# Fitting a minibinder to a bacterial antibiotic biosynthesis monooxygenase

The binder covers a helical stretch of this monooxygenase and the edge of the neighbouring sheet, a surface that mixes nonpolar side chains with lysines and acids. All structures and binding outcomes here are computed, not measured.

Target sequence: MIYVIASIEVKEGAKEEFLKIFKANVPAVKAESGCIMYQPTVDFDSGMDAQKHIPDNVVTIIEGWACVECLKKHLASPHMLKYKEDVKNLVKGTTLNIVEPA

Starting binder, 78 residues: SMRRIVDAIRASSRADFRAFHYAARGYLNASRGERARAVRRVRRVLRIILRREGYSPDYVDDYTSERDLESIFLIIFV

Each trial alters the running best and is compared with it. Target residues are labelled as such; all others belong to the binder.

## Trial 1: R25M, F77Y, V78N

R25 in helix 2 touches target A76 and hydrogen-bonds to its backbone. F77 in helix 5 meets target L75, and the terminal V78 meets target L96. Should this be considered a gain-of-binding variant?

No, it is predicted to lose binding, and no reliable pose emerges. Polar groups at 77 and 78 may suit the leucines poorly, but the substitutions cannot be judged separately.

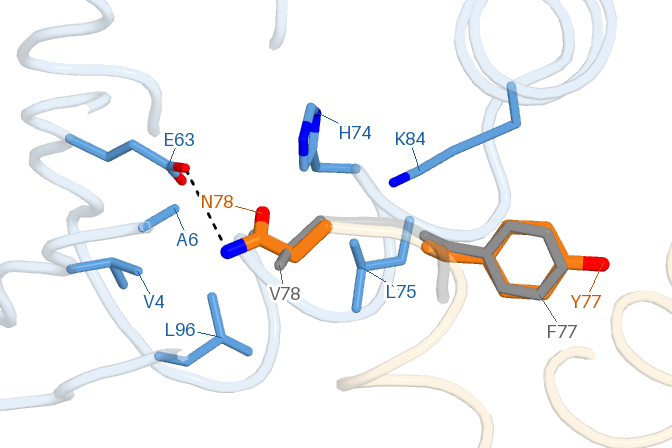
V78N and F77Y near target L75, K84 and L96, with old side chains gray, new ones orange and target residues blue. Dashes in these pictures mark polar contacts in a single prediction; some don't hold up in repeat predictions, and the text doesn't count them.

## Trial 2: R3Q, L74I, I75L

R3 in helix 1 has no lasting contact. In helix 5, L74 lies against target L71, L75, L96 and I98, while I75 grazes target T94 and L96. Is this variant's binding stronger or weaker?

Stronger, by prediction, and it becomes the running best. I74 keeps only target L75, and Q3 and L75 contribute little directly. However, F73 now reaches target L75 and A76, and H21 reaches target A76, while L28 loses contact. The helices may settle more favourably.

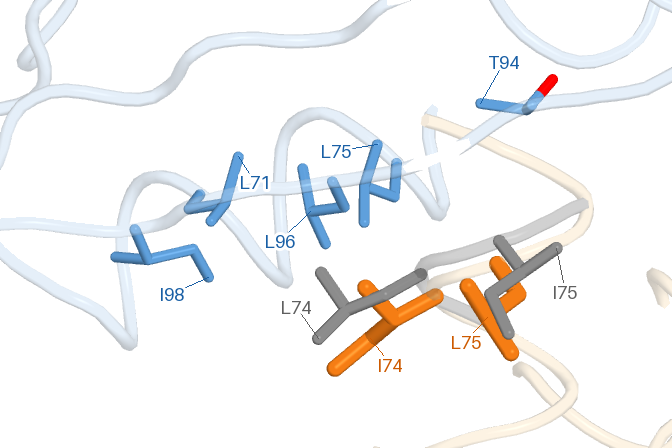
L74I and I75L beside target L71, L75, T94, L96 and I98.

## Trial 3: A11G, F73N, I74L

A11 in helix 1 brushes target K88. F73 covers target L75 and A76, and I74 also meets target L75. Do these substitutions favour binding or disfavour it?

They strongly disfavour predicted binding, leaving the binder's placement uncertain. Replacing a nonpolar ring with a small amide at 73 is a plausible cause, though not an isolated one.

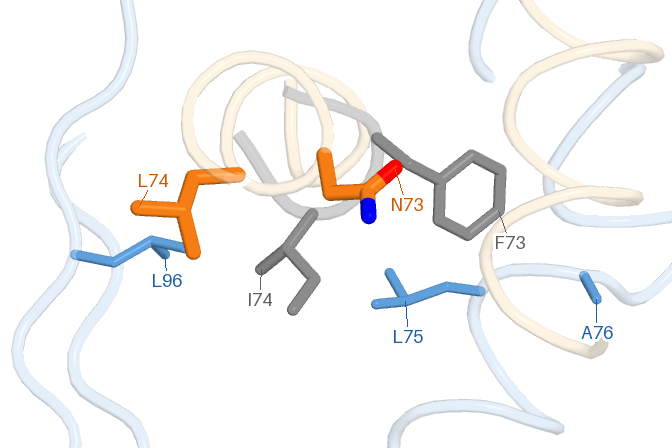
F73N and I74L near target L75, A76 and L96.

## Trial 4: L75F

The binder's L75 only skims target T94. Is L75F likely to make the binder stickier?

No, likely less sticky. The ring does settle against target T94, and L28 regains target A76. But F17 loses target L81 and E85, and H21 loses its hydrogen bond to the backbone of target L75. Extra bulk here may shift helix 2.

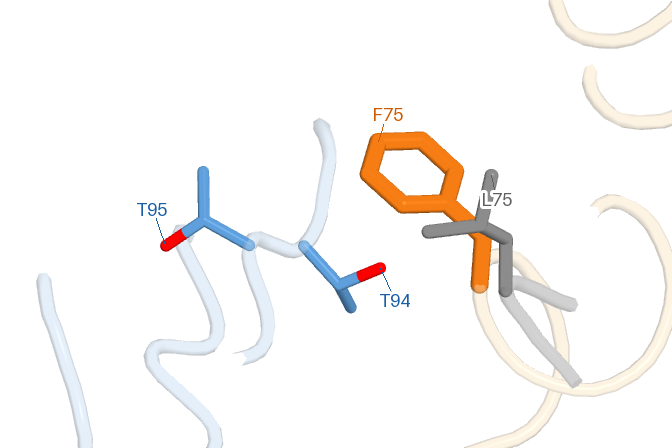
L75F beside target T94 and T95.

## Trial 5: F17Q, H21Y, V78W

In helix 2, F17 rests among target L81, K84, E85 and K88, while H21 touches target A76 and L81 and bonds to the backbone of target L75. V78 meets target A6, L75 and L96. Would these substitutions compromise the binder's hold?

Yes, probably severely: no dependable pose is predicted. Losing the ring at 17, altering the hydrogen-bond donor at 21 and crowding 78 could each contribute.

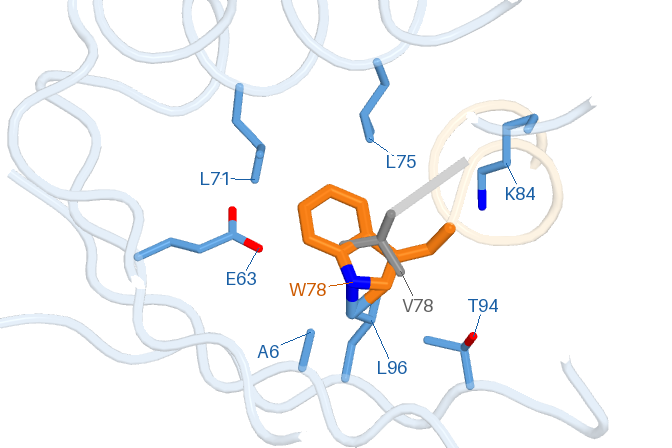
V78W among target A6, L71, L75, K84 and L96.

## Trial 6: F73H, I74W

F73 and I74 both lean on target L75, and F73 also on target A76. Should this count as a gain-of-binding variant?

No, predicted binding falls sharply, with no convincing pose. Histidine, like asparagine earlier, makes position 73 more polar, and tryptophan may be too large at 74.

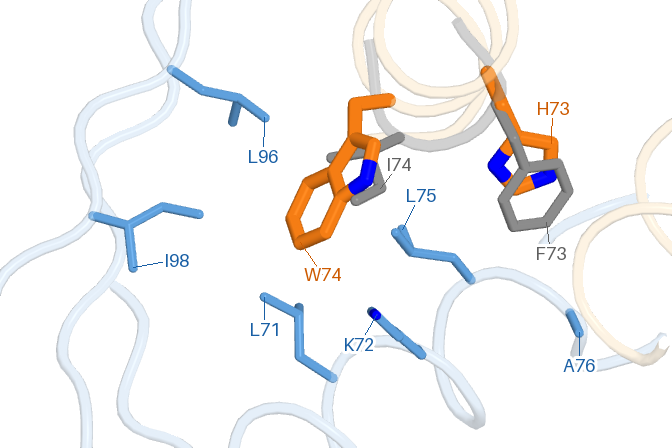
I74W and F73H near target L71, L75, A76 and L96.

## Trial 7: F73D, F77S

F73 covers target L75 and A76, while F77 touches target L75, L81 and K84. Which word fits this variant's binding, stronger or weaker?

Far weaker in the prediction, which finds no settled pose. Both rings around target L75 give way to small polar groups, probably leaving that leucine poorly covered.

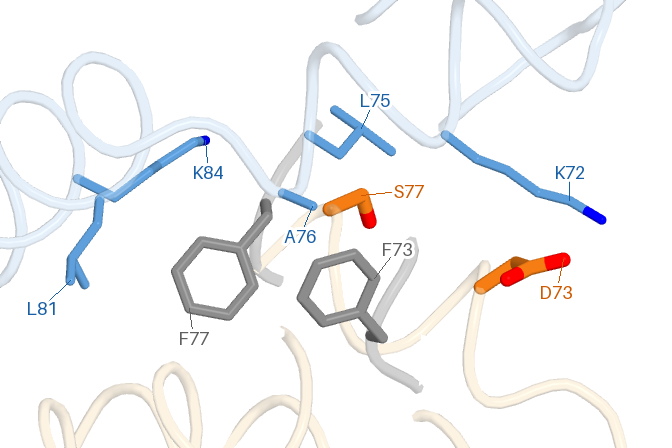
F77S and F73D laid onto the earlier design's pose, near target L75, A76, L81 and K84.

## Trial 8: R10M, I76V

R10 in helix 1 touches target G93 and makes a backbone hydrogen bond with target K88. I76 in helix 5 has only glancing contact with target K84. Does this pair favour binding or disfavour it?

It favours predicted binding and is carried forward. M10 keeps the hydrogen bond and also lies against target K88, while V76 forms a backbone hydrogen bond with target K84. Removing a positive charge beside lysines may help, as may a smaller residue at 76.

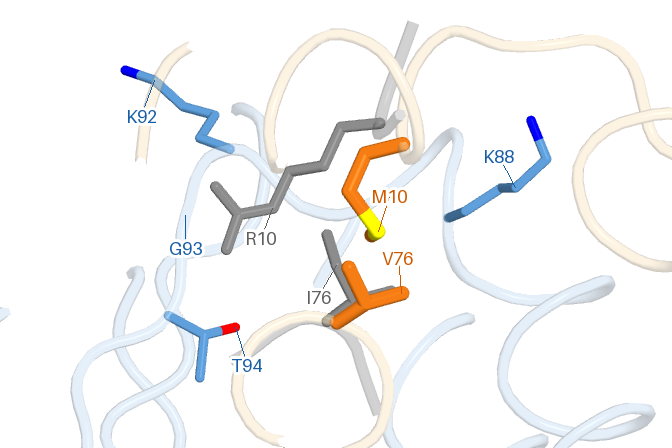
R10M and I76V near target K88, K92, G93 and T94.

## Trial 9: V78L

V78 touches target L96 and has a backbone hydrogen bond with target K84. Is V78L likely to make the binder stickier?

No, likely much less sticky. L78 reaches target V4, L75 and L96, and I74 gains target L96, but the hydrogen bond disappears. F73 also leaves target L75 and A76, and F77 leaves target L81. The longer side chain seems to displace helix 5.

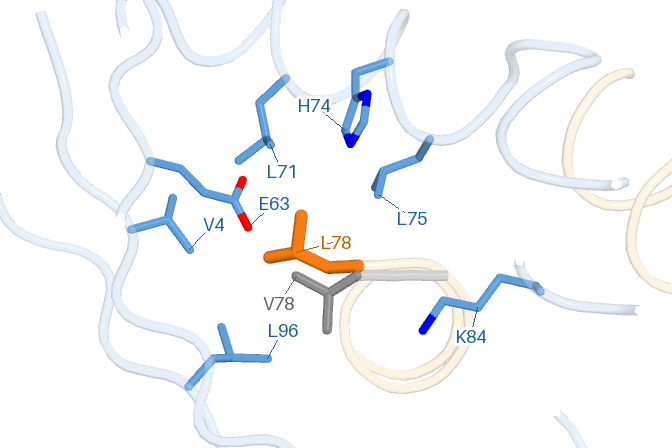
V78L among target V4, L71, L75, K84 and L96.

## Trial 10: R14Y, E70Q, F77V

R14 in helix 2 bonds to the backbone of target E85 and forms a salt bridge with target D86. E70 in helix 5 pairs with target K72, and F77 meets target L75, L81 and K84. Would these substitutions compromise the hold?

Yes, the predicted hold is badly damaged, and the pose is unresolved. Charge pairing and an aromatic ring vanish together, so their shares are unknown.

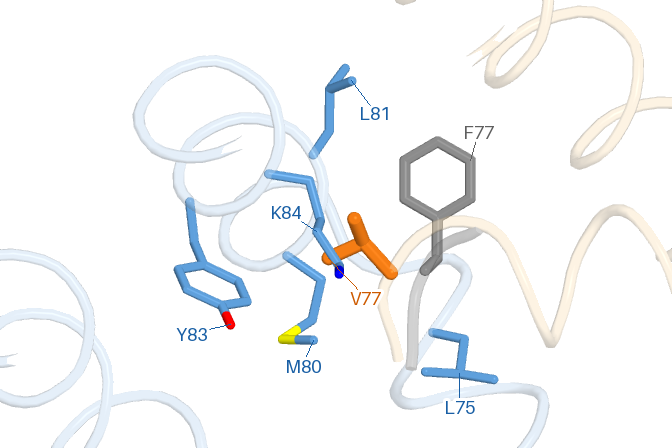
F77V laid onto the earlier design's pose, near target L75, L81 and K84.

## Trial 11: F17A, R25M

F17 lies against target L81, K84, E85 and K88, and R25 against target A76. Should this be considered a gain-of-binding variant?

No, a large loss is predicted, without a trustworthy pose. Alanine probably cannot fill the ring's space along the target helix, though R25M, also present in trial 1, may contribute.

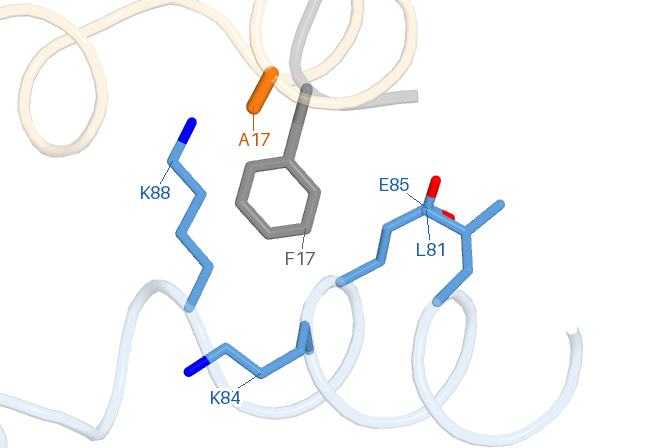
F17A beside target L81, K84, E85 and K88.

## Trial 12: L28V

L28 in helix 2 makes marginal contact with target A76. Is binding with L28V stronger or weaker?

Stronger, as modelled, making this the running best. V28 nestles against target K72, K73 and A76. A shorter side chain apparently allows a closer fit to the alanine and the lysines' nonpolar stems.

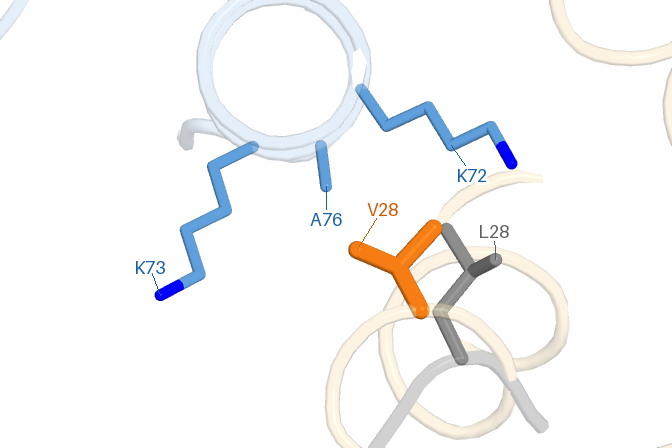
L28V beside target K72, K73 and A76.

## Trial 13: R37A

R37 in helix 3 has no persistent target contact. Does R37A favour binding or disfavour it?

Neither, the prediction suggests, and the running best keeps R37. Alanine makes no steady contact either, consistent with a position outside the interface.

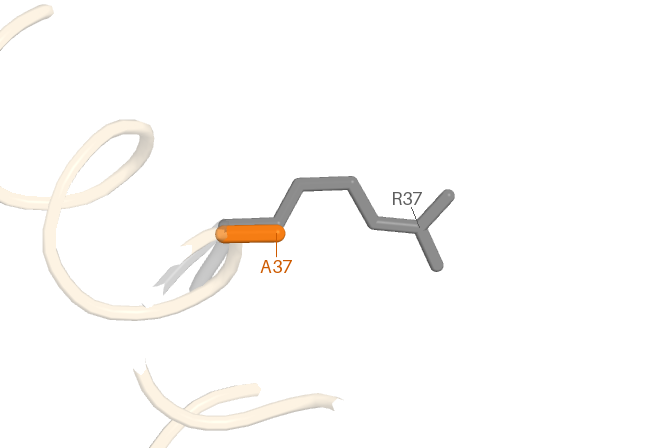
R37A, with no target residue close enough to be drawn.

## Trial 14: R4D, A11G, S56D

R4 in helix 1 and S56 in a loop lack steady contacts, while A11 grazes target K88. Are these substitutions likely to make the binder stickier?

Yes, likely stickier, and they are kept. Their own contacts are unchanged and do not explain the result. Elsewhere, L75 gains target L96 and V78 gains target A6. The more negative charge may suit the target's lysines.

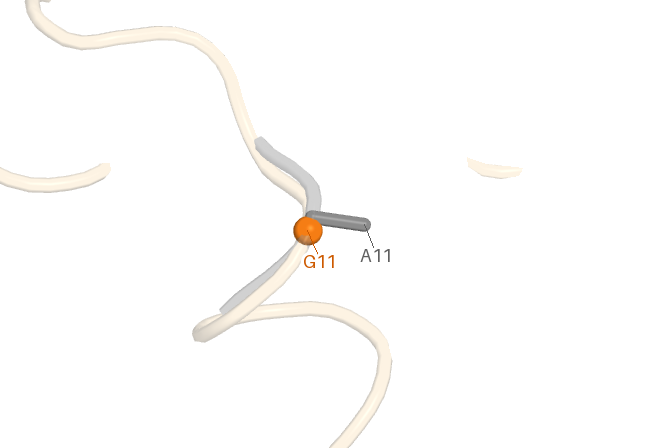
A11G, with no target residue close enough to be drawn.

## Trial 15: E70Q, F77L

E70 touches target K72 and forms a salt bridge with it, while F77 meets target L75, L81 and K84. Would this pair compromise the hold?

Yes, probably greatly, and no clear pose is predicted. Glutamine cannot make the salt bridge, and leucine lacks the ring's broad face. As in trial 10, either could matter.

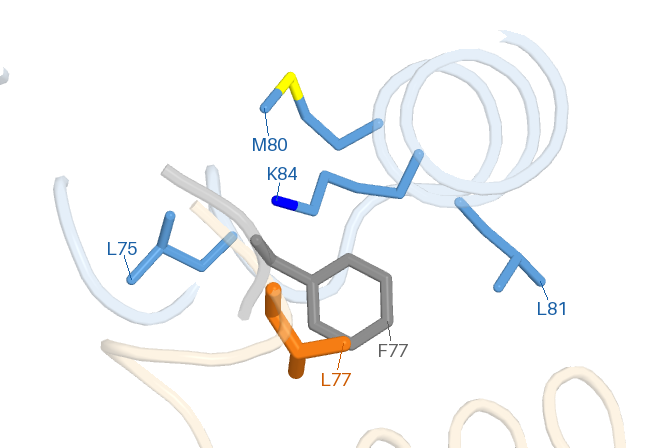
F77L near target L75, M80, L81 and K84.

## Trial 16: R25H

R25 rests against target A76. Should R25H be considered a gain-of-binding variant?

No, it is predicted to lose binding. H25 still touches target A76, H21 gains hydrogen bonds to the backbone of target A76 and S77, and M10 reaches target K84. Yet Y22 loses target L81, and V78 loses target A6. The binder may shift, with the new bonds failing to repay the lost nonpolar contact.

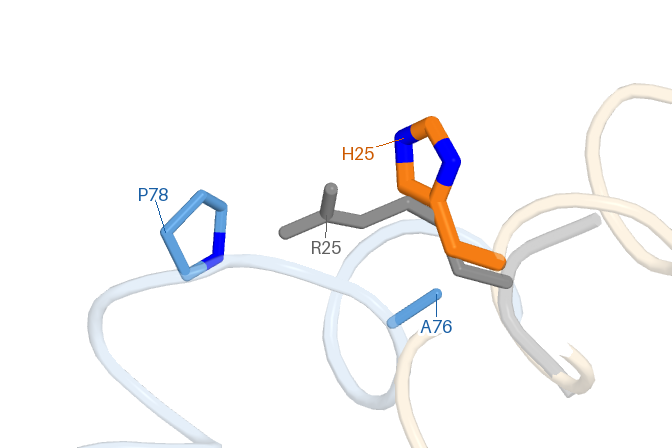
R25H beside target A76 and P78.

## What the predictions favour

The overall best comes from trial 14 and carries R3Q, R4D, R10M, A11G, L28V, S56D, L74I, I75L and I76V. Its interface is modelled with confidence, and its predicted binding is far better than that of the start.

Final binder: SMQDIVDAIMGSSRADFRAFHYAARGYVNASRGERARAVRRVRRVLRIILRREGYDPDYVDDYTSERDLESIFILVFV

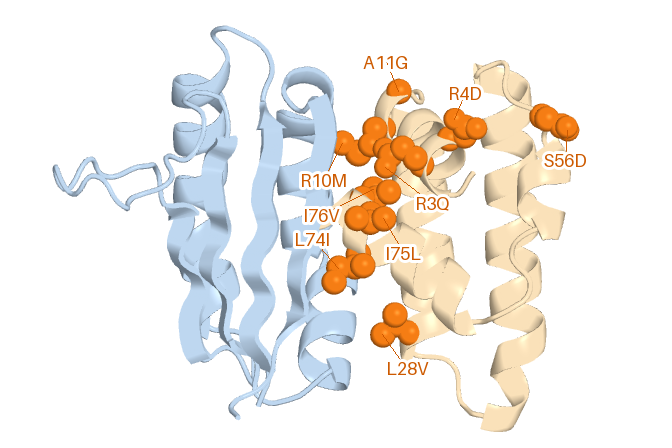
The final complex, with the target pale blue, the binder pale orange and side chains that differ from the start as orange spheres.

The predictions favour a nonpolar centre: F73, I74 and F77 around target L75, and F17, H21 and Y22 against target L81, with H21 also bonding to the target backbone. Every variant replacing F17, F73 or F77 fares worse, although each carries other substitutions too.

Around this centre, the favoured design pairs R14 and R18 with the acidic patch of target E85 and D86, and E70 with target K72. M10 and S12 make backbone hydrogen bonds with target K88, as V76 and V78 do with target K84. Arginine is preferred to histidine at 25.

Single substitutions give the clearest guidance on size: valine over leucine at both 28 and 78, and leucine over phenylalanine at 75. The predictions argue against making the centre polar, removing the salt bridges, or adding bulk that gains a local contact at the expense of the rest of the interface.